Antibody Fv variants against a Duganella HigA antidote protein

The target is a HigA family addiction module antidote protein from Duganella.

Target sequence (residues written without a prefix): MSASLQEIHPGEILREEFMKPLGLSEAELVSALDVPGGELIALIAEAGPVTQNLARALAAHFKVSVQFWLNLQAAYDAGMKENGGRQ

Starting Fv (heavy chain H:, light chain L:, each numbered sequentially): VH: EVQLVQSGAEVKKPGESLKISCKGSGYTDTYGWIGWVRQMPGKGLEWMGIIFPASGEKRYSPSFQGQVTISADKSITTAYLQWSSLKASDTAMYYCARSPIFRAQVFQHWGQGTLVTVSS VL: DIVMTQTPLSSPVTLGQPASISCRSSQSLQRSKSRRGLYWLQQRPGQPPRLLIYEASNRASGVPDRFSGSGAGTDFTLKISRVEAEDVGVYYCMQTEEVPFTFGGGTKVEIK

Folding the sequences together gives this model.
């Protein structure tokens, strides 16, 4: 599989590149970020986007930039658009 | 090109402290994980733990929890492994390895190793 | 912890002949979307380990095409189609599906 950011949902990045190496559960991260759990749970499940609120909270917690998270979302959105709404 | 350069070989006595380093360079992205791997003389590889230098978040293998401290100074792109009190059983080669944030290529780059010899 | 079992322990091979190394995990390494958390490392004598194969079947940069990986679930294989002198060393499989990450015991490839 190509490693293009355009084809990788930001939720996969959060799970595989941050949560898994740290052994963090969904519940632990919801508690740590102090955000409404619904947006975070949806992101982890690849059922929702990186919102501005999530980008700020994730950036504060993991000490990556807010723009890092927003760029992941933008790359994913661009990939979905280029594929013509591919199912 | 990414390079990891480790501090030089160490000869120590039991009970002494030690801090070894792993300095990175050549990163095209600013985020990645640094792992530490032990190889005892004539033995295989053992994962000791991992750190995300940007946040300082880290995890240890249960076998090494409480035995060593992993740390990082992101301002000089350096990770550290340290002991407060060395034992003869700590005699081994210690490697650092880096995984980029998209960890499909976990441990893509390795340091040259630091040989630690602990003997009375 | 996921236990990784490698066979054989030693693989003496005539130059130019194939070698095959097996790695079995105590739990599935299968991820969603057909990804697999299985990696192969090569350690030449006196050198640090080197990433050889990532996600079971993909060659790392600079790895010759005589190396190939395959497998899924709990059973994985590394093949060297024609062993060369530079391929001497110890080969390790490694899983990254759960912390702690764990290695197989290693397989020594040597020229007989």

All structures and binding effects here are computed rather than measured, and may be mistaken.

H:Phe52Ile changes a CDR-H2 ring that rests on target Phe18 and Val64. The variant's engagement with the target likely fades. The isoleucine touches Leu22 instead of either former partner, and H:Trp33 loses its own contact with Leu22. A shorter, branched side chain probably cannot cover the hydrophobic patch as the ring does. The starting design remains the parent.

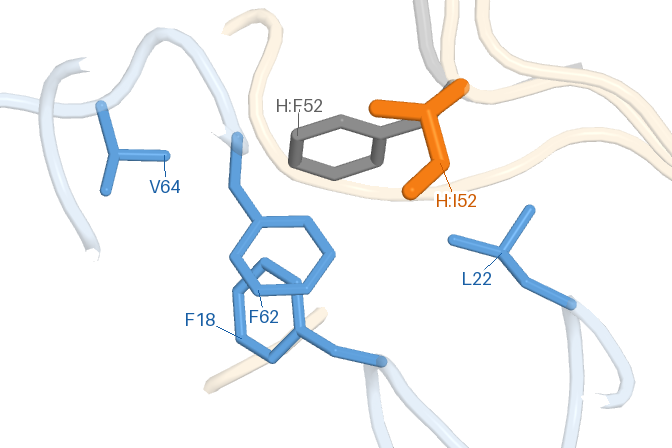
H:Phe52Ile, with the old side chain in gray, the new one in orange, and target Phe18, Leu22, Phe62 and Val64 in blue. Dashes in these pictures mark polar contacts in a single prediction; only those that persist from model to model count as bonds in the text.

H:Arg59Phe replaces a CDR-H2 arginine that lies against Leu22 and hydrogen-bonds to its backbone. The mutation is thought to leave the Fv far less able to bind. No reliable pose emerges, so new contacts cannot be assigned. A phenyl ring cannot donate that hydrogen bond, and its rigid bulk may also fit poorly. The parent stands.

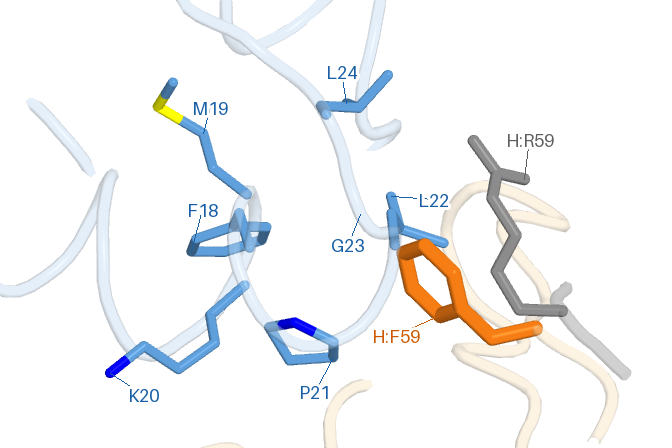
H:Arg59Phe, laid onto the parent's pose, beside the target stretch from Phe18 to Leu24.

H:Ala54Gln/H:Phe102Trp/L:Glu97Gln alters three loops. In the parent, H:Ala54 in CDR-H2 grazes Phe62 and Lys63, H:Phe102 in CDR-H3 sits against Leu5, Ile13 and Leu72, and L:Glu97 in CDR-L3 forms a salt bridge with Lys20. Given these mutations, the variant is expected to roughly equal the parent in binding. H:Gln54 meets Lys63, the tryptophan shifts to Phe68 and bonds to Glu17 through its own backbone, and L:Gln97 holds Lys20 by a backbone hydrogen bond. Gains and losses may cancel, though the individual effects cannot be separated. None is kept.

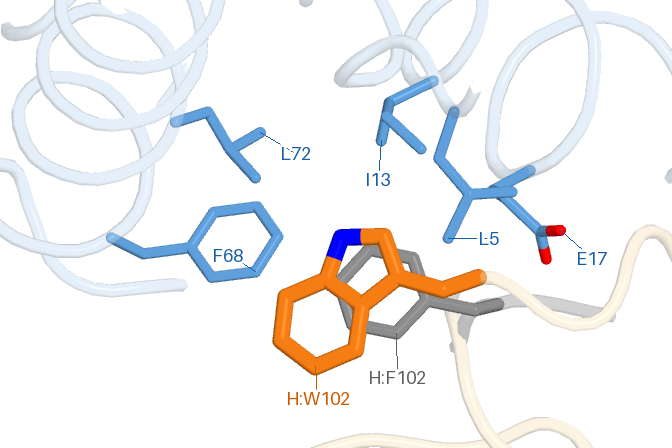
H:Phe102Trp among target Leu5, Ile13, Glu17, Phe68 and Leu72.

H:Arg59Ile puts a branched aliphatic residue in place of the arginine bonded to the Leu22 backbone. The mutation is worth a look because it is predicted to impair binding severely. Again the complex has no dependable pose. Hydrophobic bulk, aromatic or not, seems a poor substitute for a flexible chain with a hydrogen-bonding tip. The arginine stays.

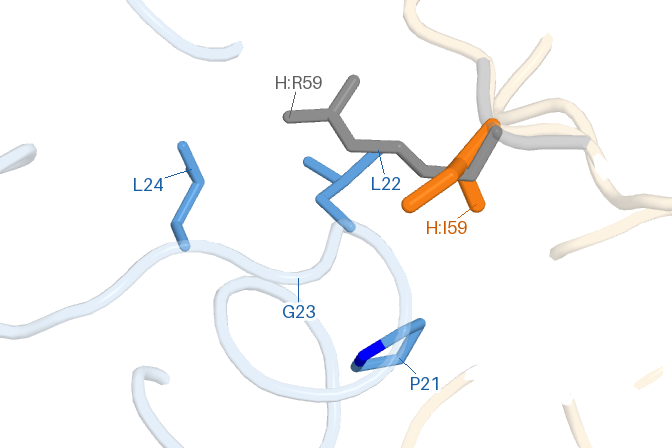
H:Arg59Ile beside target Pro21, Leu22, Gly23 and Leu24.

H:Arg103Lys swaps a CDR-H3 residue whose backbone hydrogen-bonds to Glu17. Benchmarked against the parent, the variant ranks lower for predicted binding. The lysine makes no lasting contact with the target. Since the charge is conserved and the lost bond came from the backbone, arginine may help set the loop's shape. The mutation is dropped.

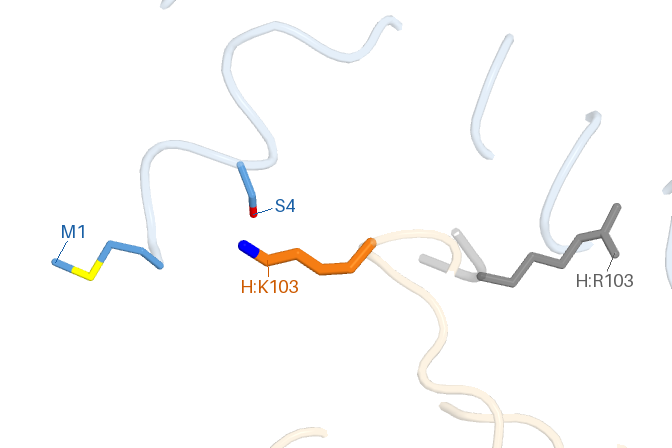
H:Arg103Lys, with the parent laid onto the new pose, near target Met1 and Ser4.

H:Trp33Phe trims a CDR-H1 ring that covers Pro21 and Leu22 and hydrogen-bonds to the Glu17 backbone. Engagement with the target likely intensifies. Phenylalanine gives up the bond but keeps the packing, while H:Ile50 now reaches Pro21, H:Phe52 reaches Phe62, and H:Glu57 hydrogen-bonds to His61. The smaller ring may let CDR-H2 settle closer to the target. This variant becomes the parent.

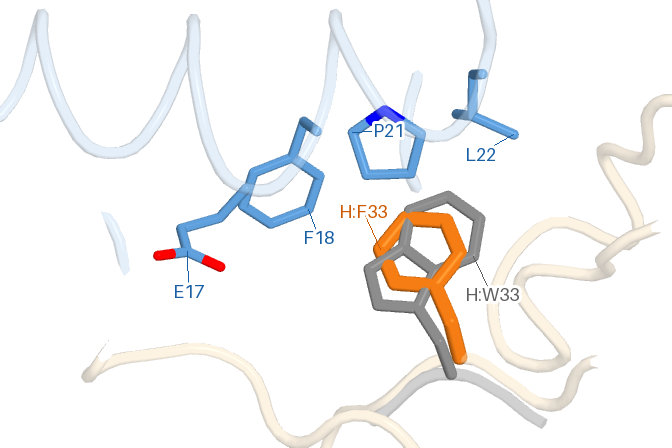
H:Trp33Phe with target Glu17, Phe18, Pro21 and Leu22.

H:Glu57Leu replaces the CDR-H2 glutamate that touches Leu22 and His61 and hydrogen-bonds to the histidine. The mutation is thought to leave the Fv better able to bind. Leucine keeps both neighbors and adds Phe62, although the salt bridges from L:Arg31 to Glu16 and from L:Lys33 to Glu12 disappear. This largely nonpolar patch probably suits a leucine better than a carboxylate, which is costly to strip of water. The variant is the new parent.

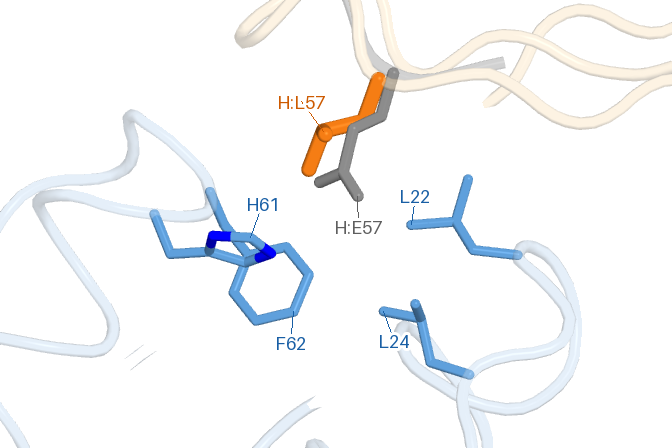
H:Glu57Leu with target Leu22, Leu24, His61 and Phe62.

L:Ser34Gly removes the side chain of a CDR-L1 residue that only brushes Glu12. Given this mutation, the variant is expected to bind about as well as the parent. Glycine has no persistent target contact. The L:Arg31 and L:Lys33 salt bridges return, but L:Arg35 comes away from Glu16 and L:Glu97 sits near that like charge. These shifts may offset one another, and the serine is retained.

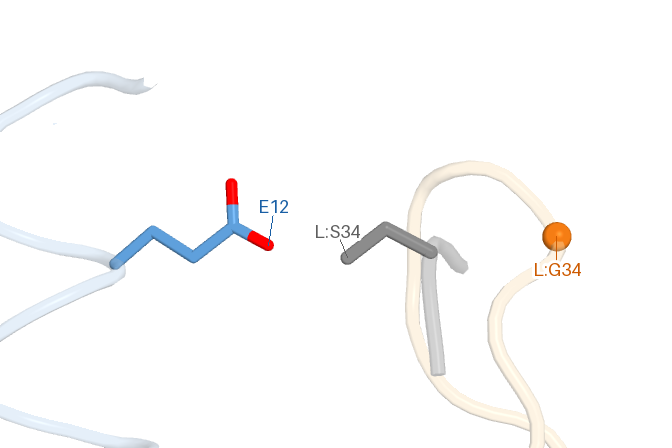
L:Ser34Gly near target Glu12.

L:Ser34Asn puts an amide at the same position on the fringe of Glu12. The point of interest is that modelled binding hardly moves. Asparagine finds no steady partner, and the same salt bridges reappear. Together with the glycine result, this suggests that neither the position nor those bridges contribute much. The parent is unchanged.

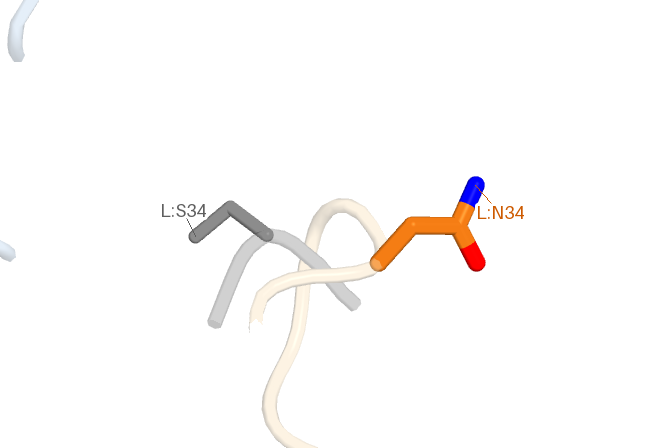
L:Ser34Asn, with the parent laid onto the new pose and no target residue close enough to draw.

H:Ile101Tyr enlarges a CDR-H3 residue lying against Glu17 and Phe18 on a target helix. Set against the parent, the variant ranks far lower for predicted binding. It cannot be placed on the target with confidence, so contacts offer no explanation. One possibility is that the long phenolic side chain has no room here. The isoleucine stays.

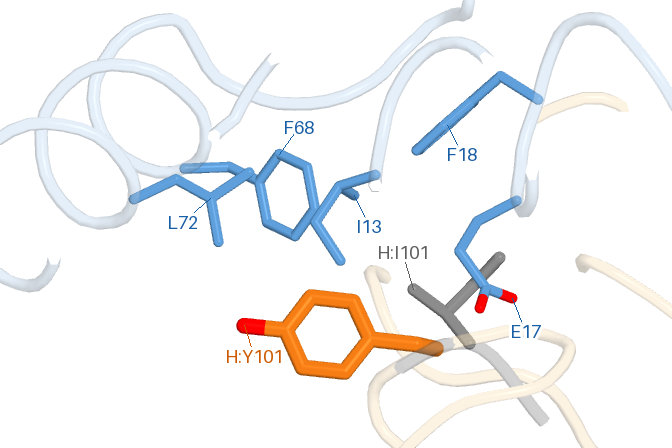
H:Ile101Tyr with target Ile13, Glu17, Phe18, Phe68 and Leu72.

H:Leu57Ser places a small polar residue where leucine spans Leu22, His61 and Phe62. The variant's hold on the target likely weakens. Serine reaches only Leu22. Leucine's advantage over glutamate therefore seems to involve filling the patch, beyond simply removing a charge. Leucine is carried forward.

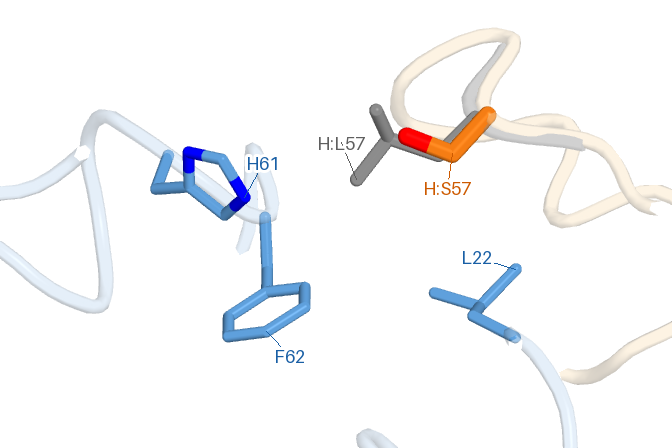
H:Leu57Ser with target Leu22, His61 and Phe62.

H:Tyr31Asn/H:Ile101Leu/H:Phe102Trp changes CDR-H1 and CDR-H3 together. In the parent, H:Tyr31 lies on Val64 and Phe68, H:Ile101 on Glu17 and Phe18, and H:Phe102 on Leu5, Ile13, Phe68 and Leu72. The combination is thought to leave the Fv much less able to bind. Asparagine merely skims Val64, leucine meets Phe18 and Phe68, and tryptophan retains only Leu72. H:Leu57 also loses His61. Thinner hydrophobic packing is the probable cause, but no single mutation can be blamed. All three are discarded.

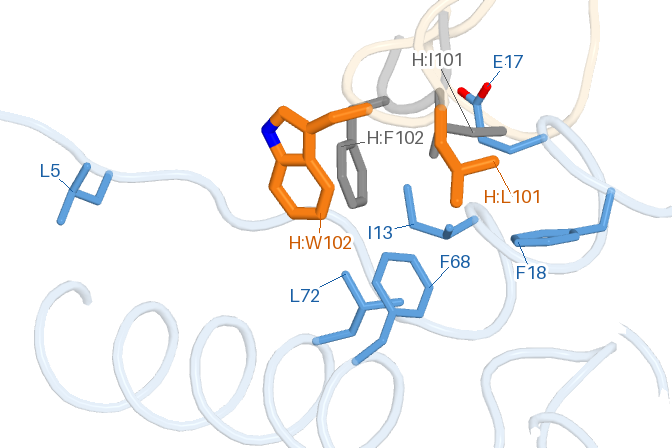
H:Ile101Leu/H:Phe102Trp among target Leu5, Ile13, Glu17, Phe18, Phe68 and Leu72.

H:Gly32Val/H:Pro53Leu/L:Arg31Ser changes residues in CDR-H1, CDR-H2 and CDR-L1, none of which has a stable target contact in the parent. Given these mutations, the variant is expected to surpass the parent in binding. L:Ser31 hydrogen-bonds to Glu16 and Lys20, plausibly because a hydroxyl can both donate to an acid and accept from a lysine that arginine would repel. The valine and leucine still make no steady contact, but H:Ala54 now rests on Lys63, so they may adjust loop shape. Credit belongs to the set, which passes into the parent.

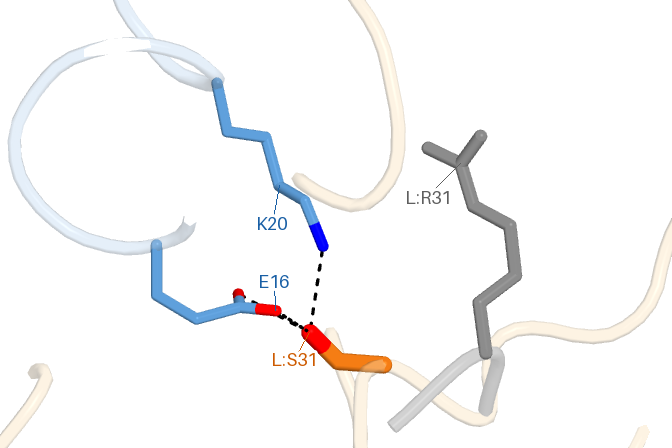
L:Arg31Ser, with the parent laid onto the new pose, beside target Glu16 and Lys20.

H:Lys58Thr shortens a CDR-H2 residue in glancing contact with Leu22. It is worth noting because computed binding stays about level. Threonine touches Leu22 just as lightly, suggesting that this side chain matters little despite lying between H:Leu57 and H:Arg59. The mutation is not adopted.

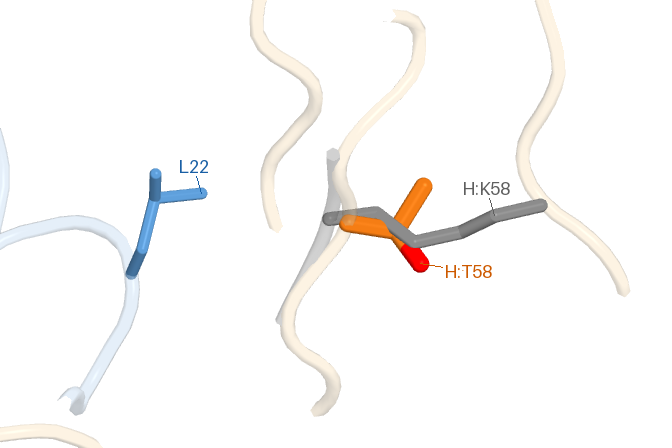
H:Lys58Thr near target Leu22.

L:Arg35His replaces a CDR-L1 arginine that forms salt bridges with Glu12 and Glu17 and leans on Glu16. Compared with the parent, the variant ranks lower for predicted binding. Histidine only grazes Glu16, and L:Ser31 loses its bond to that residue. New contacts from L:Ser32 to Glu16 and L:Ser34 to Glu12 apparently do not compensate. Shorter and mostly neutral, histidine is probably a poor match for this acidic helix face. The parent stands.

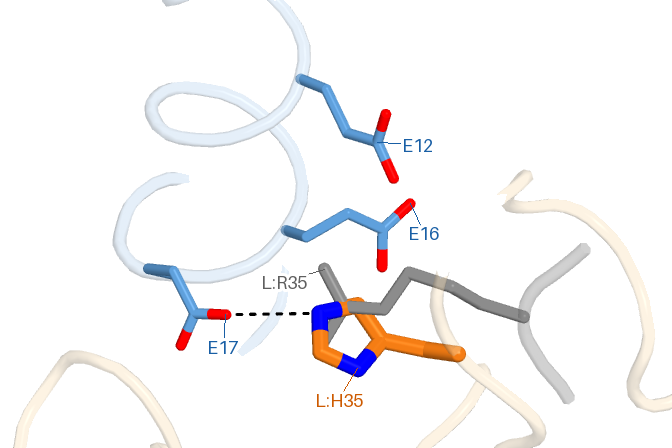
L:Arg35His with target Glu12, Glu16 and Glu17.

H:Gln105Thr alters a CDR-H3 residue with no consistent target partner. Engagement with the target likely remains steady. Threonine brushes Pro21 and H:Ala104 settles against it, while L:Phe101 loses Pro21 and L:Arg35 loses its bridge to Glu12. This looks like an even exchange of contacts, and the glutamine is kept.

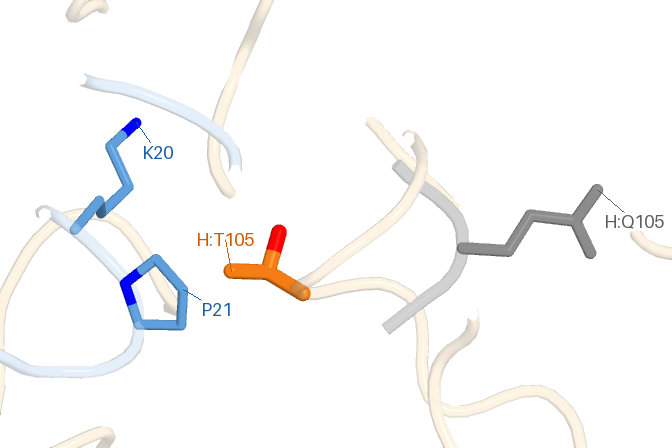
H:Gln105Thr, with the parent laid onto the new pose, near target Lys20 and Pro21.

H:Arg59Gly removes a side chain that, in this parent, runs along Leu22 and Gly23 and hydrogen-bonds to the Gly23 backbone. The mutation is thought to leave the Fv less able to bind. Glycine makes only faint contact with Pro21 and Leu22, L:Val99 loses Gly23, and L:Arg35 loses its bridge to Glu12. Like phenylalanine and isoleucine, glycine offers no side-chain donor to the backbone at the end of this target helix, which may be their shared weakness. The arginine is retained.

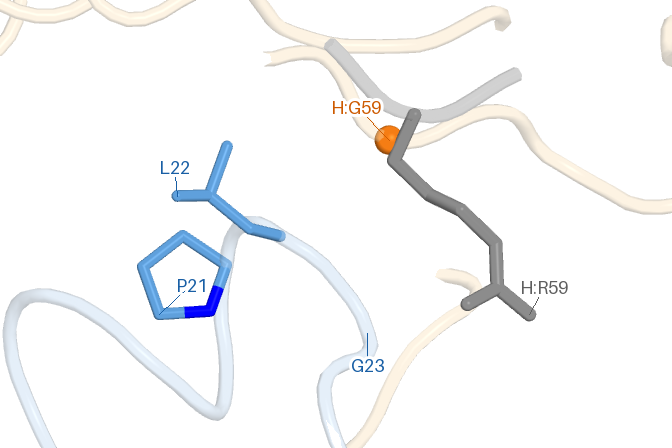
H:Arg59Gly beside target Pro21, Leu22 and Gly23.

The best design is the starting Fv with H:Gly32Val/H:Trp33Phe/H:Pro53Leu/H:Glu57Leu/L:Arg31Ser. It is predicted to bind far better than the start, and its interface is modelled with confidence.

Final Fv: VH: EVQLVQSGAEVKKPGESLKISCKGSGYTDTYVFIGWVRQMPGKGLEWMGIIFLASGLKRYSPSFQGQVTISADKSITTAYLQWSSLKASDTAMYYCARSPIFRAQVFQHWGQGTLVTVSS VL: DIVMTQTPLSSPVTLGQPASISCRSSQSLQSSKSRRGLYWLQQRPGQPPRLLIYEASNRASGVPDRFSGSGAGTDFTLKISRVEAEDVGVYYCMQTEEVPFTFGGGTKVEIK

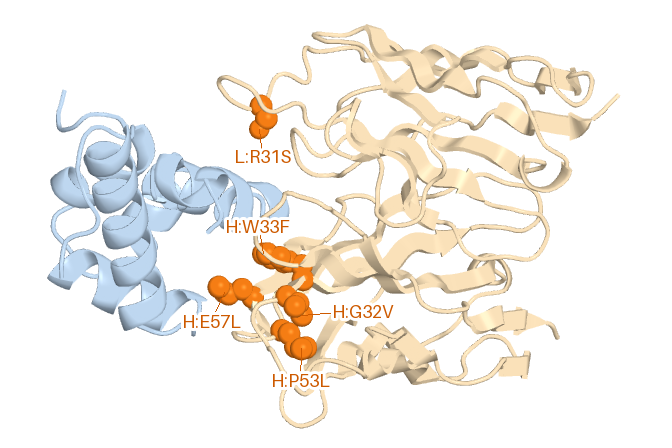
The whole final complex, with the target in pale blue, the Fv in pale orange, and side chains that differ from the start as orange spheres.

The predictions favor a binder that covers this target's hydrophobic surface with closely sized heavy-chain side chains. H:Phe33 lies over Pro21 and Leu22, where it is preferred to tryptophan. H:Phe52 covers Phe18 and Val64 and is preferred to isoleucine. H:Leu57 fills the patch at Leu22, His61 and Phe62 in preference to glutamate or serine. H:Tyr31 on Val64 and Phe68, H:Ile101 on Phe18, and H:Phe102 among Leu5, Ile13, Phe68 and Leu72 complete this core.

Around it, they favor specific polar partners: H:Arg59 for the backbone at Leu22 and Gly23, L:Arg35 for the acidic Glu12 and Glu17, and H:Arg103 rather than lysine. L:Ser31 appears to suit Glu16 and Lys20, though its benefit is seen only together with H:Val32 and H:Leu53. L:Ser34, H:Lys58 and H:Gln105 tolerate the substitutions tried, without gain. The predictions argue against replacing H:Arg59 with a hydrophobic residue or glycine, exchanging L:Arg35 for histidine, enlarging H:Ile101 to tyrosine, and remodelling the core with H:Tyr31Asn/H:Ile101Leu/H:Phe102Trp.